A nanobody against a bacterial FKBP-type isomerase

Our target was an FKBP-type peptidyl-prolyl cis-trans isomerase from Pseudoalteromonas, or possibly one domain of it. The site combined a helical stretch, a short loop and neighbouring beta strands.

This was the target sequence: MVINQRIMLADGSVIADSYKAGMPEVFALAEAIEGLREGILLMTVGSRYEFVIPPELAWGRKGNGGKIGANAVLHFDVRLIRLA

The binder began as this 125-residue nanobody: QVQLVESGGGSVQAGGSLRLSCAASGSTSSIFAVGWFRQAPGKEREGVAALLIKKGITYYADSVKGRFTVSLDNAKNTVYLQMNSLKPEDTALYYCAAVLERPRPIFRPEDYDYWGQGTQVTVSA

Predicted structure:
């Protein structure tokens, strides 16, 4: 699939922003975290939604060892460009 | 059978806030998602926000992003729509709706099984 996305923590910190970079992202849906996969499955091509994803459907209590800490709620702003 | 009753509508000046409530009764344990839809005079019904009951994911249309928040009070079987920074363009009849099976997509009104009667929100300049 091909998307634009902005990923934020609850405090507004931006983790990633493909809109700003001007380069849509390409990945397999199976590689996405559960919350993003669930979010995209309920979109139409060409639509743009914000998802708010609880940590249980993201990186949980452990975080990702980087910018995403324990028990992080994630805000995704996603535009679905194409399905794979 | 599910019954939905909206409340909390009213008139407010631009920049103001309102909280809508959607009280659910009946066989509520089978609900997959609750969605908030709105319809202005002469326009089609559009989805604004939704909540997946079990998974806890919330969805927001781009037009309300950052201004509207959906939440659930399980004890009261009530879903809320907090509307902040209201604009005249938000003036509409607001409905809550429930769906028992995954909708495709989340804001497709035809997939929603149960509807409330609606509550009017009017935002003056």

All the structures and outcomes here came from computation, so take them as plausible predictions that no experiment has checked. Residues are numbered sequentially along each chain, with no antibody scheme.

At the outset, the nanobody's second binding loop, CDR2, and the adjoining framework ran along the target strand carrying Glu50 and Val52. CDR3 lay against target Leu42 and Tyr49. Each variant made swaps in the best nanobody so far, which I'll call the reference.

We begin with phenylalanine in place of Tyr59 in CDR2. The tyrosine rested on target Gly39, Leu42 and Phe51 and hydrogen-bonded to the backbone of target Glu38. The predicted binding outcome, compared with the starting design, was a gain, and this variant became the reference. Phenylalanine kept the packing and gave up the hydrogen bond. Perhaps that bond had not repaid the cost of burying a hydroxyl in a greasy patch.

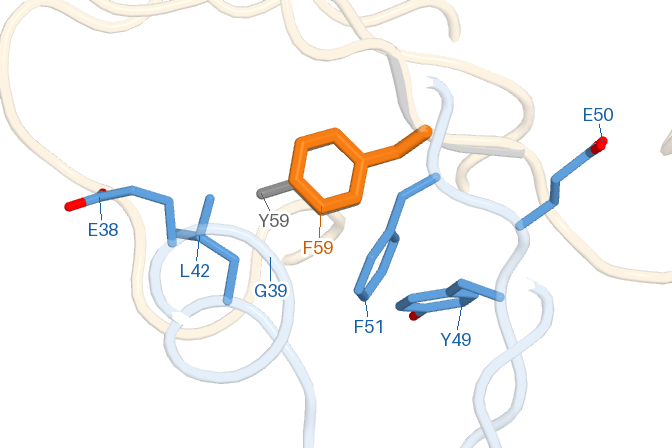
Phenylalanine (orange) in place of Tyr59 (gray), with target residues in blue, including Glu38, Gly39, Leu42 and Phe51. These views use one predicted model apiece and draw its polar contacts as dashes; the text follows the consensus of the predictions, so the two can differ.

Next came glutamate in place of Arg104, a CDR3 residue with no lasting target contact. Predicted binding was essentially preserved, and the reference stayed. Glutamate found no partner either, which probably explains why reversing the charge mattered so little.

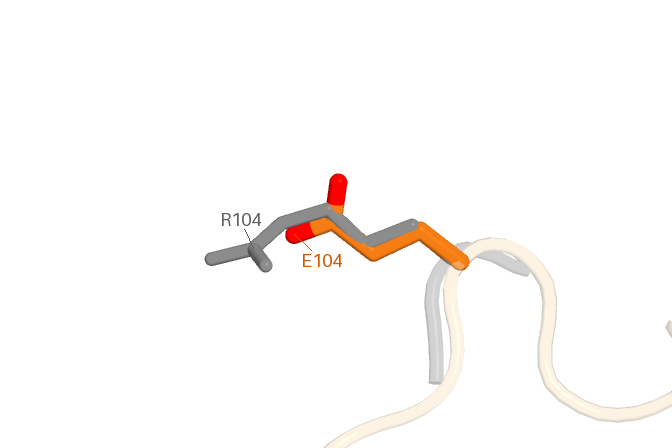
Glutamate in place of Arg104, with no target residue near enough to draw.

Another CDR3 variant put tryptophan in place of both Pro103, which touched target Leu42, and Phe107, which touched target Tyr49. Relative to the reference, it was predicted to bind far worse, and it was dropped. No reliable bound arrangement emerged. The bulky rings may not have fitted, though neither swap can be blamed alone.

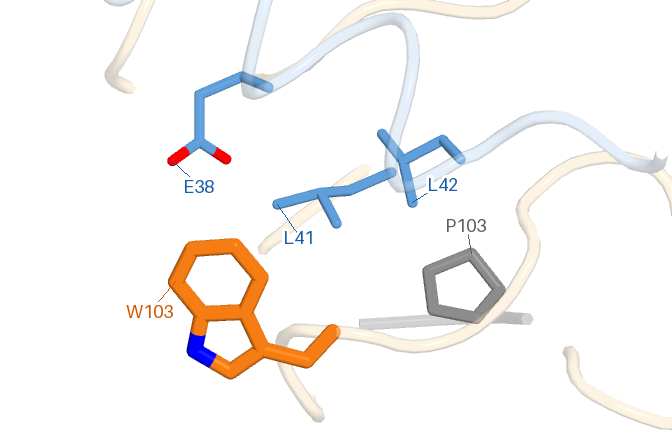
Tryptophan in place of Pro103, overlaid on the reference pose beside target Glu38, Leu41 and Leu42.

In CDR2, valine in place of Gly56 came with arginine in place of Phe59. The glycine grazed target Val52 and Pro54, while the ring covered target Gly39, Leu42 and Phe51. With these swaps, predicted binding declined sharply, and neither was kept. The nanobody could not be placed with confidence. Burying a charge in that nonpolar patch was one plausible cause, and losing glycine's flexibility another.

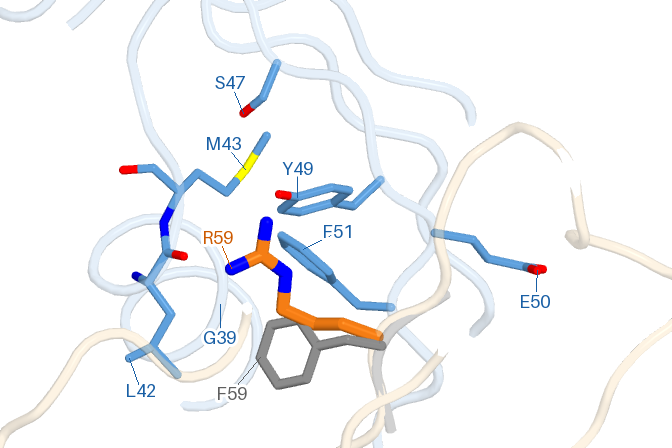
Arginine in place of Phe59, overlaid on the reference pose near target Gly39, Leu42 and Phe51.

Now consider proline in place of Thr58, whose backbone hydrogen-bonded to that of target Val52. The computed outcome for binding was a large loss, so threonine stayed. There was no convincing complex to inspect, but proline lacks an amide hydrogen and restricts the backbone, so it probably disrupted the strand pairing.

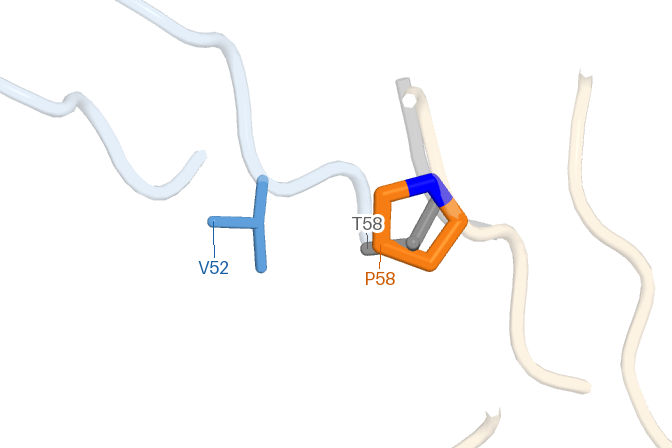
Proline in place of Thr58, beside target Val52.

Then came alanine in place of Pro103 and tyrosine in place of Phe107, altering the residues that met target Leu42 and Tyr49, respectively. Modelled binding was severely impaired, and the pair was discarded. The pose was uncertain, so contacts offered no explanation. Alanine may have loosened the loop, or the added hydroxyl may have been hard to accommodate.

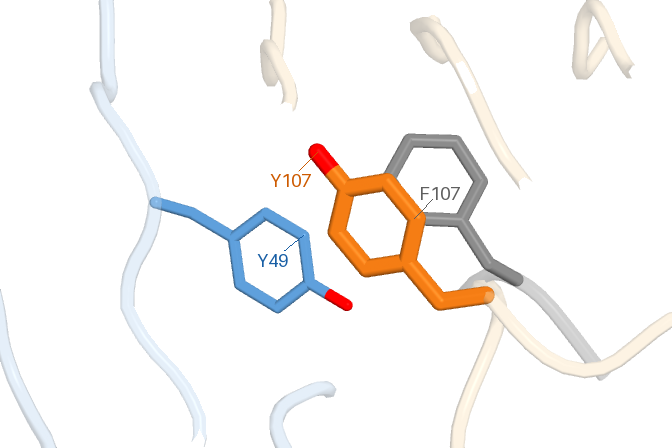
Tyrosine in place of Phe107, beside target Tyr49.

Methionine in place of Gly56, which skimmed target Val52 and Pro54, was paired with valine in place of Phe107, the partner of target Tyr49. This variant was expected to bind far worse than the reference and was set aside. Methionine still only skimmed the surface, while valine met target Thr44 and Tyr49. Elsewhere, binder Phe32 and Arg108 gained contacts, but binder Ile57 left target Gly35, and binder Arg102 lost target Leu42 and its salt bridge to target Glu38. That suggested the loops had settled into a poorer fit.

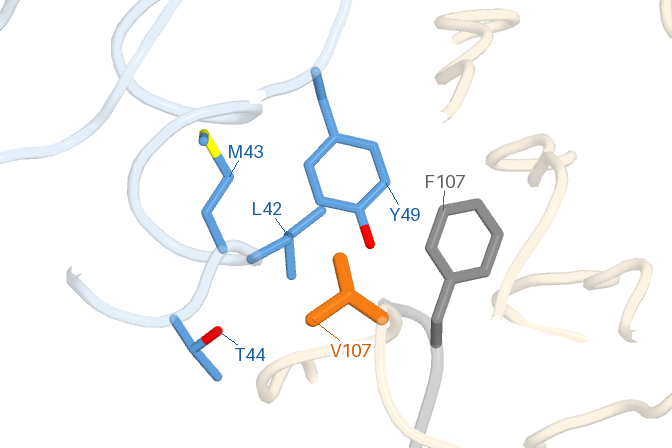
Valine in place of Phe107, with target Leu42, Met43, Thr44 and Tyr49.

What about glutamine in place of Ile106? This CDR3 isoleucine lay against target Leu42 and Tyr49 and shared a backbone hydrogen bond with that leucine. When the swap entered the reference, predicted binding fell steeply, so it was not retained. Glutamine touched target Leu42 and Thr44, but the backbone bond and the tyrosine contact disappeared. A polar amide seemed poorly suited to this hydrophobic spot.

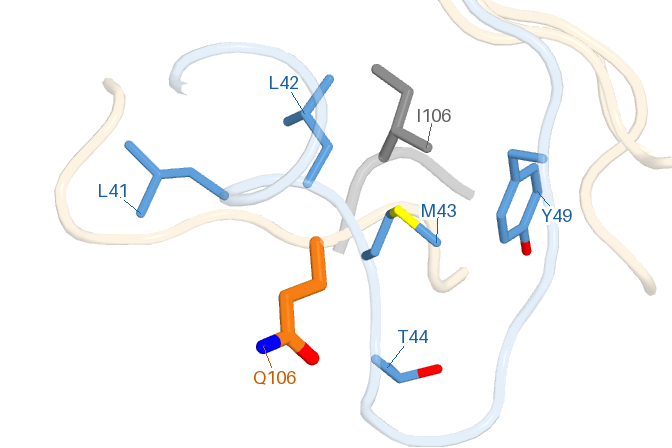
Glutamine in place of Ile106, near target Leu42, Thr44 and Tyr49.

The next variant had histidine in place of Thr58, the backbone partner of target Val52, and tyrosine in place of Phe59, over target Gly39, Leu42 and Phe51. The predicted binding outcome was a loss, and the reference stood. Histidine kept the backbone bond and added packing against target Val52, tyrosine regained its hydrogen bond, and binder Ile57 slipped off target Gly35. Undoing the earlier phenylalanine swap could account for the loss, leaving histidine's effect unclear.

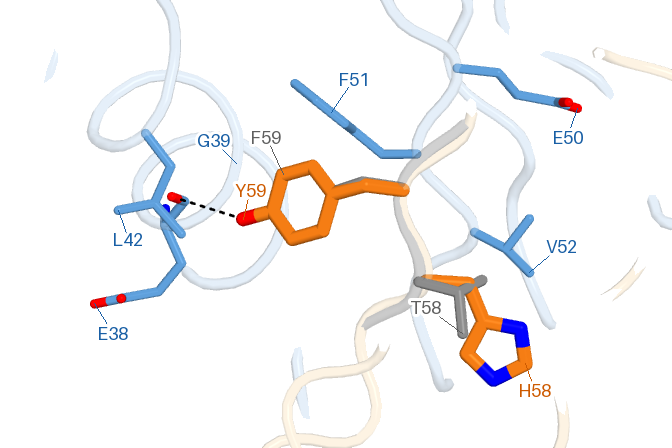
Histidine in place of Thr58 and tyrosine in place of Phe59, near target Glu38, Leu42, Phe51 and Val52.

One position earlier, lysine went in place of Ile57, which nestled against target Gly35, Glu38 and Leu57. Computed binding was badly impaired, and isoleucine stayed. No dependable pose was found. Despite the nearby glutamate, this position probably needed nonpolar packing more than a positive charge.

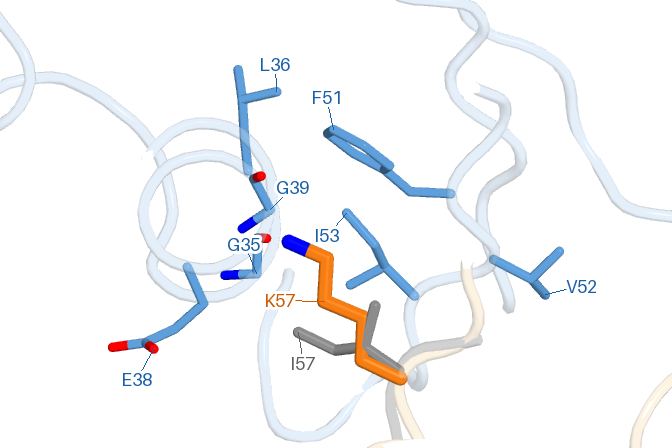
Lysine in place of Ile57, overlaid on the reference pose near target Gly35, Glu38 and Ile53.

Leucine then went in place of both Thr58 and Ile106. The threonine paired with the backbone of target Val52, and the isoleucine contacted target Leu42 and Tyr49. This variant was predicted to bind better, and it became the reference. Both positions kept their backbone bonds. Leu58 added side-chain contact with target Val52, whereas Leu106 lost target Tyr49 and binder Pro105 lost target Met43. The added hydrophobic contact was a plausible source of the gain, although the swaps were not tested separately.

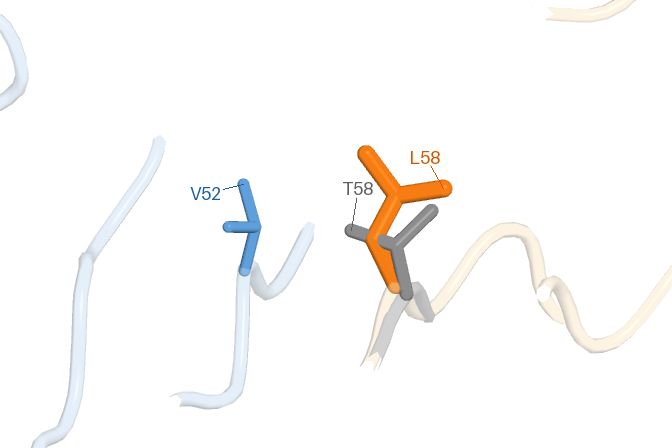
Leucine in place of Thr58, beside target Val52.

From there came alanine in place of Leu58 and leucine in place of Phe107, residues that leaned on target Val52 and Tyr49, respectively. With both introduced, modelled binding dropped a long way, and the variant was rejected. Alanine retained only the backbone bond, while Leu107 still reached the tyrosine. Both smaller side chains probably buried less surface.

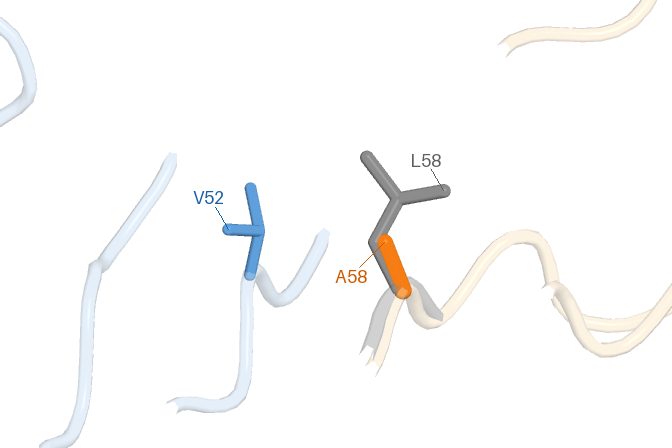
Alanine in place of Leu58, beside target Val52.

Threonine in place of Ile57 was tried with aspartate in place of Leu58. Between them, the old residues covered target Gly35, Glu38, Val52 and Leu57. Against the reference, the expected result for binding was a heavy loss, and neither swap survived. No trustworthy pose remained, plausibly because two adjacent hydrophobic side chains had become polar.

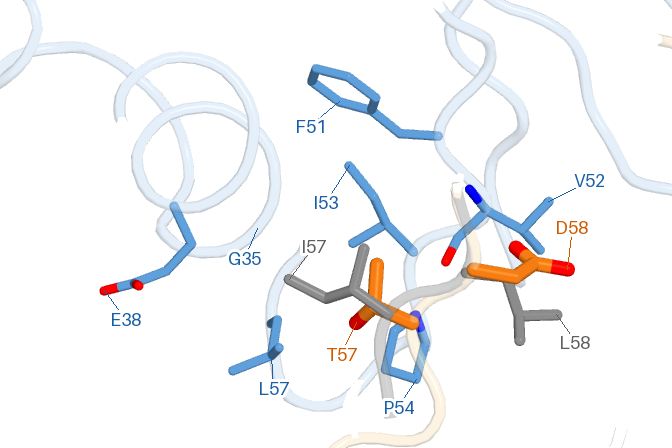
Threonine in place of Ile57 and aspartate in place of Leu58, overlaid on the reference pose near target Gly35, Glu38, Val52 and Leu57.

Also in CDR2, serine went in place of Lys54, which had no consistent partner on the target. Predicted binding was about the same, and the reference was unchanged. Serine made no stable contact either, so this side chain probably contributed little.

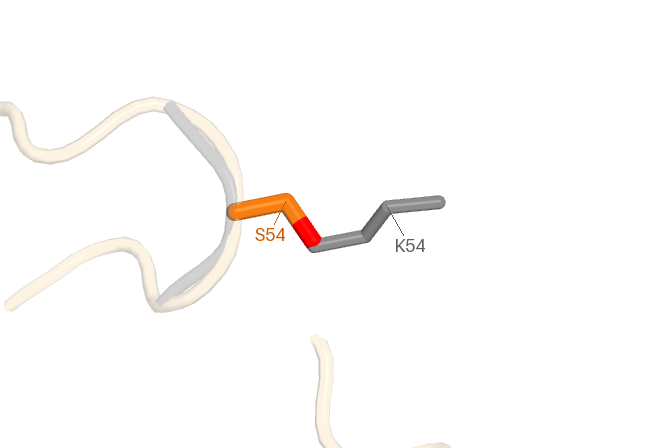
Serine in place of Lys54, with no target residue close enough to show.

Next were leucine in place of Ile57, which touched target Gly35, Glu38 and Leu57, and methionine in place of Leu106, which held target Leu42. The variant was predicted to bind much like the reference and was not adopted. The new leucine met target Glu38 and Ile53, and methionine preserved both the packing and the backbone bond. These positions seemed to tolerate new shapes that remained hydrophobic.

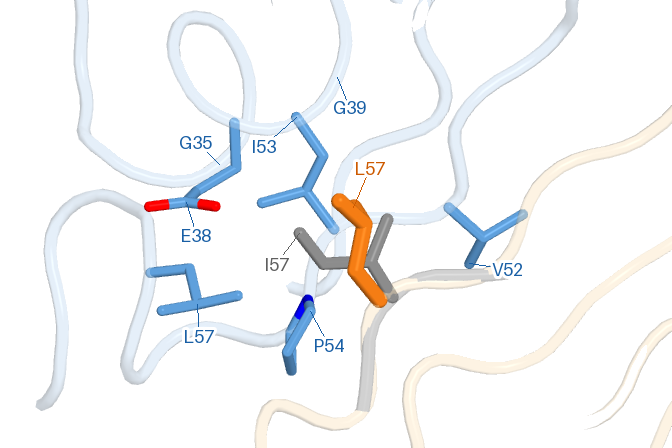
Leucine in place of binder Ile57, near target Gly35, Glu38, Ile53 and Leu57.

Tyrosine in place of Lys55 came with methionine in place of Phe107. In the reference, the lysine formed salt bridges with target Glu34 and Glu38, and the phenylalanine met target Tyr49. When these swaps were made, computed binding declined greatly, and both were dropped. Tyrosine lay against target Glu38 and Leu57, as lysine had, but without the salt bridges, and methionine still touched target Tyr49. The missing charge, the missing ring at 107, or both could have been responsible.

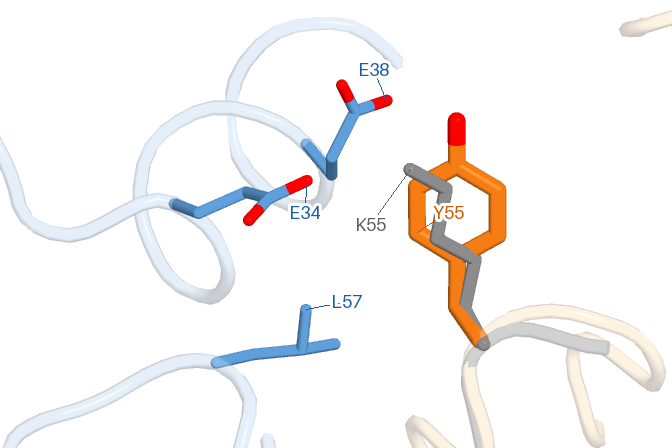
Tyrosine in place of Lys55, with target Glu34, Glu38 and Leu57.

Another variant combined lysine in place of Leu58, on target Val52, with tyrosine in place of Phe59, on target Gly39, Leu42 and Phe51. The modelled binding outcome was a large loss, leaving the reference in place. Lysine held the backbone bond but lost the packing, and tyrosine packed without its earlier hydrogen bond. Less hydrophobic contact and an unpartnered hydroxyl may both have hurt.

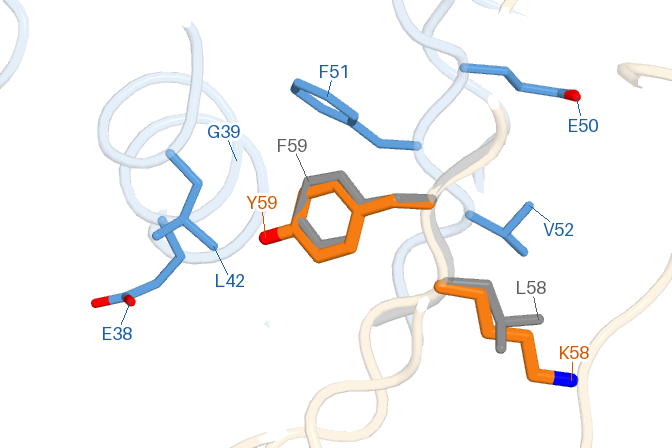
Lysine in place of Leu58 and tyrosine in place of Phe59, near target Gly39, Leu42, Phe51 and Val52.

Proline was then put in place of Leu58, which engaged target Val52 through both backbone and side chain. Predicted binding was strongly impaired, so leucine stayed. As with the earlier proline, no clear pose emerged, again suggesting that this backbone had to pair with the target strand.

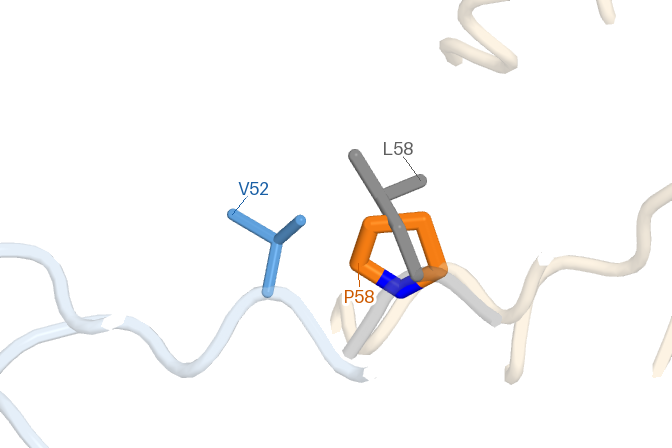
Proline in place of Leu58, beside target Val52.

Now take isoleucine in place of Ala33 with aspartate in place of Pro105. The alanine, in CDR1, had no regular target contact, and the proline, in CDR3, rested on target Thr44. This variant was expected to bind better than the reference and replaced it. Isoleucine reached target Leu42. Aspartate packed against and hydrogen-bonded to target Thr44 and Tyr49, also bonding to the threonine's backbone, and binder Leu106 regained target Tyr49. In exchange, binder Leu52 left target Leu42, binder Asp62 left target Arg48, and binder Lys55 lost its bridge to target Glu38. The new contacts apparently outweighed those losses, though neither swap can take sole credit.

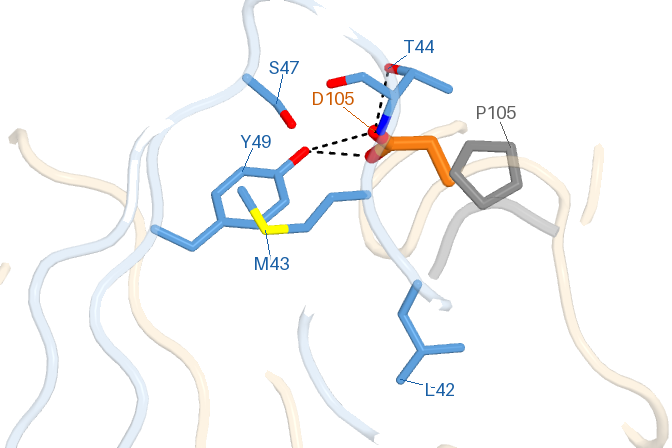
Aspartate in place of Pro105, near target Met43, Thr44 and Tyr49.

That variant was the best overall, with a confidently modelled interface and far better predicted binding than the start. It carried Ile33, Leu58, Phe59, Asp105 and Leu106 as its changes.

This was its sequence: QVQLVESGGGSVQAGGSLRLSCAASGSTSSIFIVGWFRQAPGKEREGVAALLIKKGILFYADSVKGRFTVSLDNAKNTVYLQMNSLKPEDTALYYCAAVLERPRDLFRPEDYDYWGQGTQVTVSA

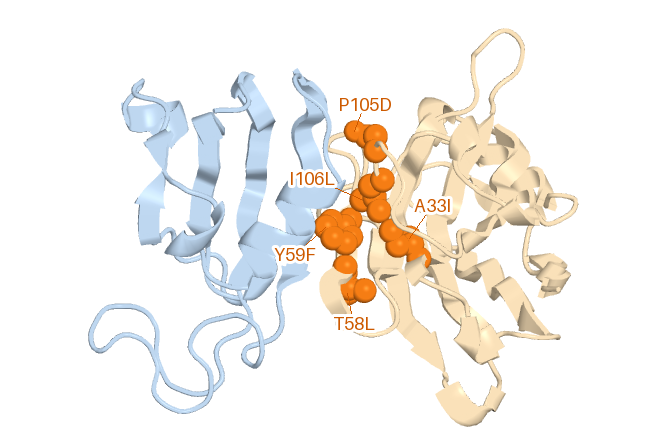
The final complex, with the target pale blue, the binder pale orange and side chains that differ from the start as orange spheres.

So what did this target want from a binder? The predictions favored backbone pairing surrounded by hydrophobic side chains. Binder positions 58, 60 and 106 bonded to the backbones of target Val52, Glu50 and Leu42, respectively. Around those bonds, the preferred residues were isoleucine or leucine at 57, leucine at 58, phenylalanine over tyrosine at 59, and a nonpolar chain such as leucine or methionine at 106. Phenylalanine at 107, against target Tyr49, looked worth keeping, although every replacement came with a second swap.

At the edges, the predictions favored keeping lysine at 55 near target Glu34, and adding aspartate at 105 beside target Thr44 and Tyr49 together with isoleucine at 33 over target Leu42. Swaps at binder positions 54 and 104 made little difference. The things to avoid, on these predictions, were proline at 58, lysine at 57 and glutamine at 106, and, less certainly because those swaps came in pairs, charged side chains at 58 or 59.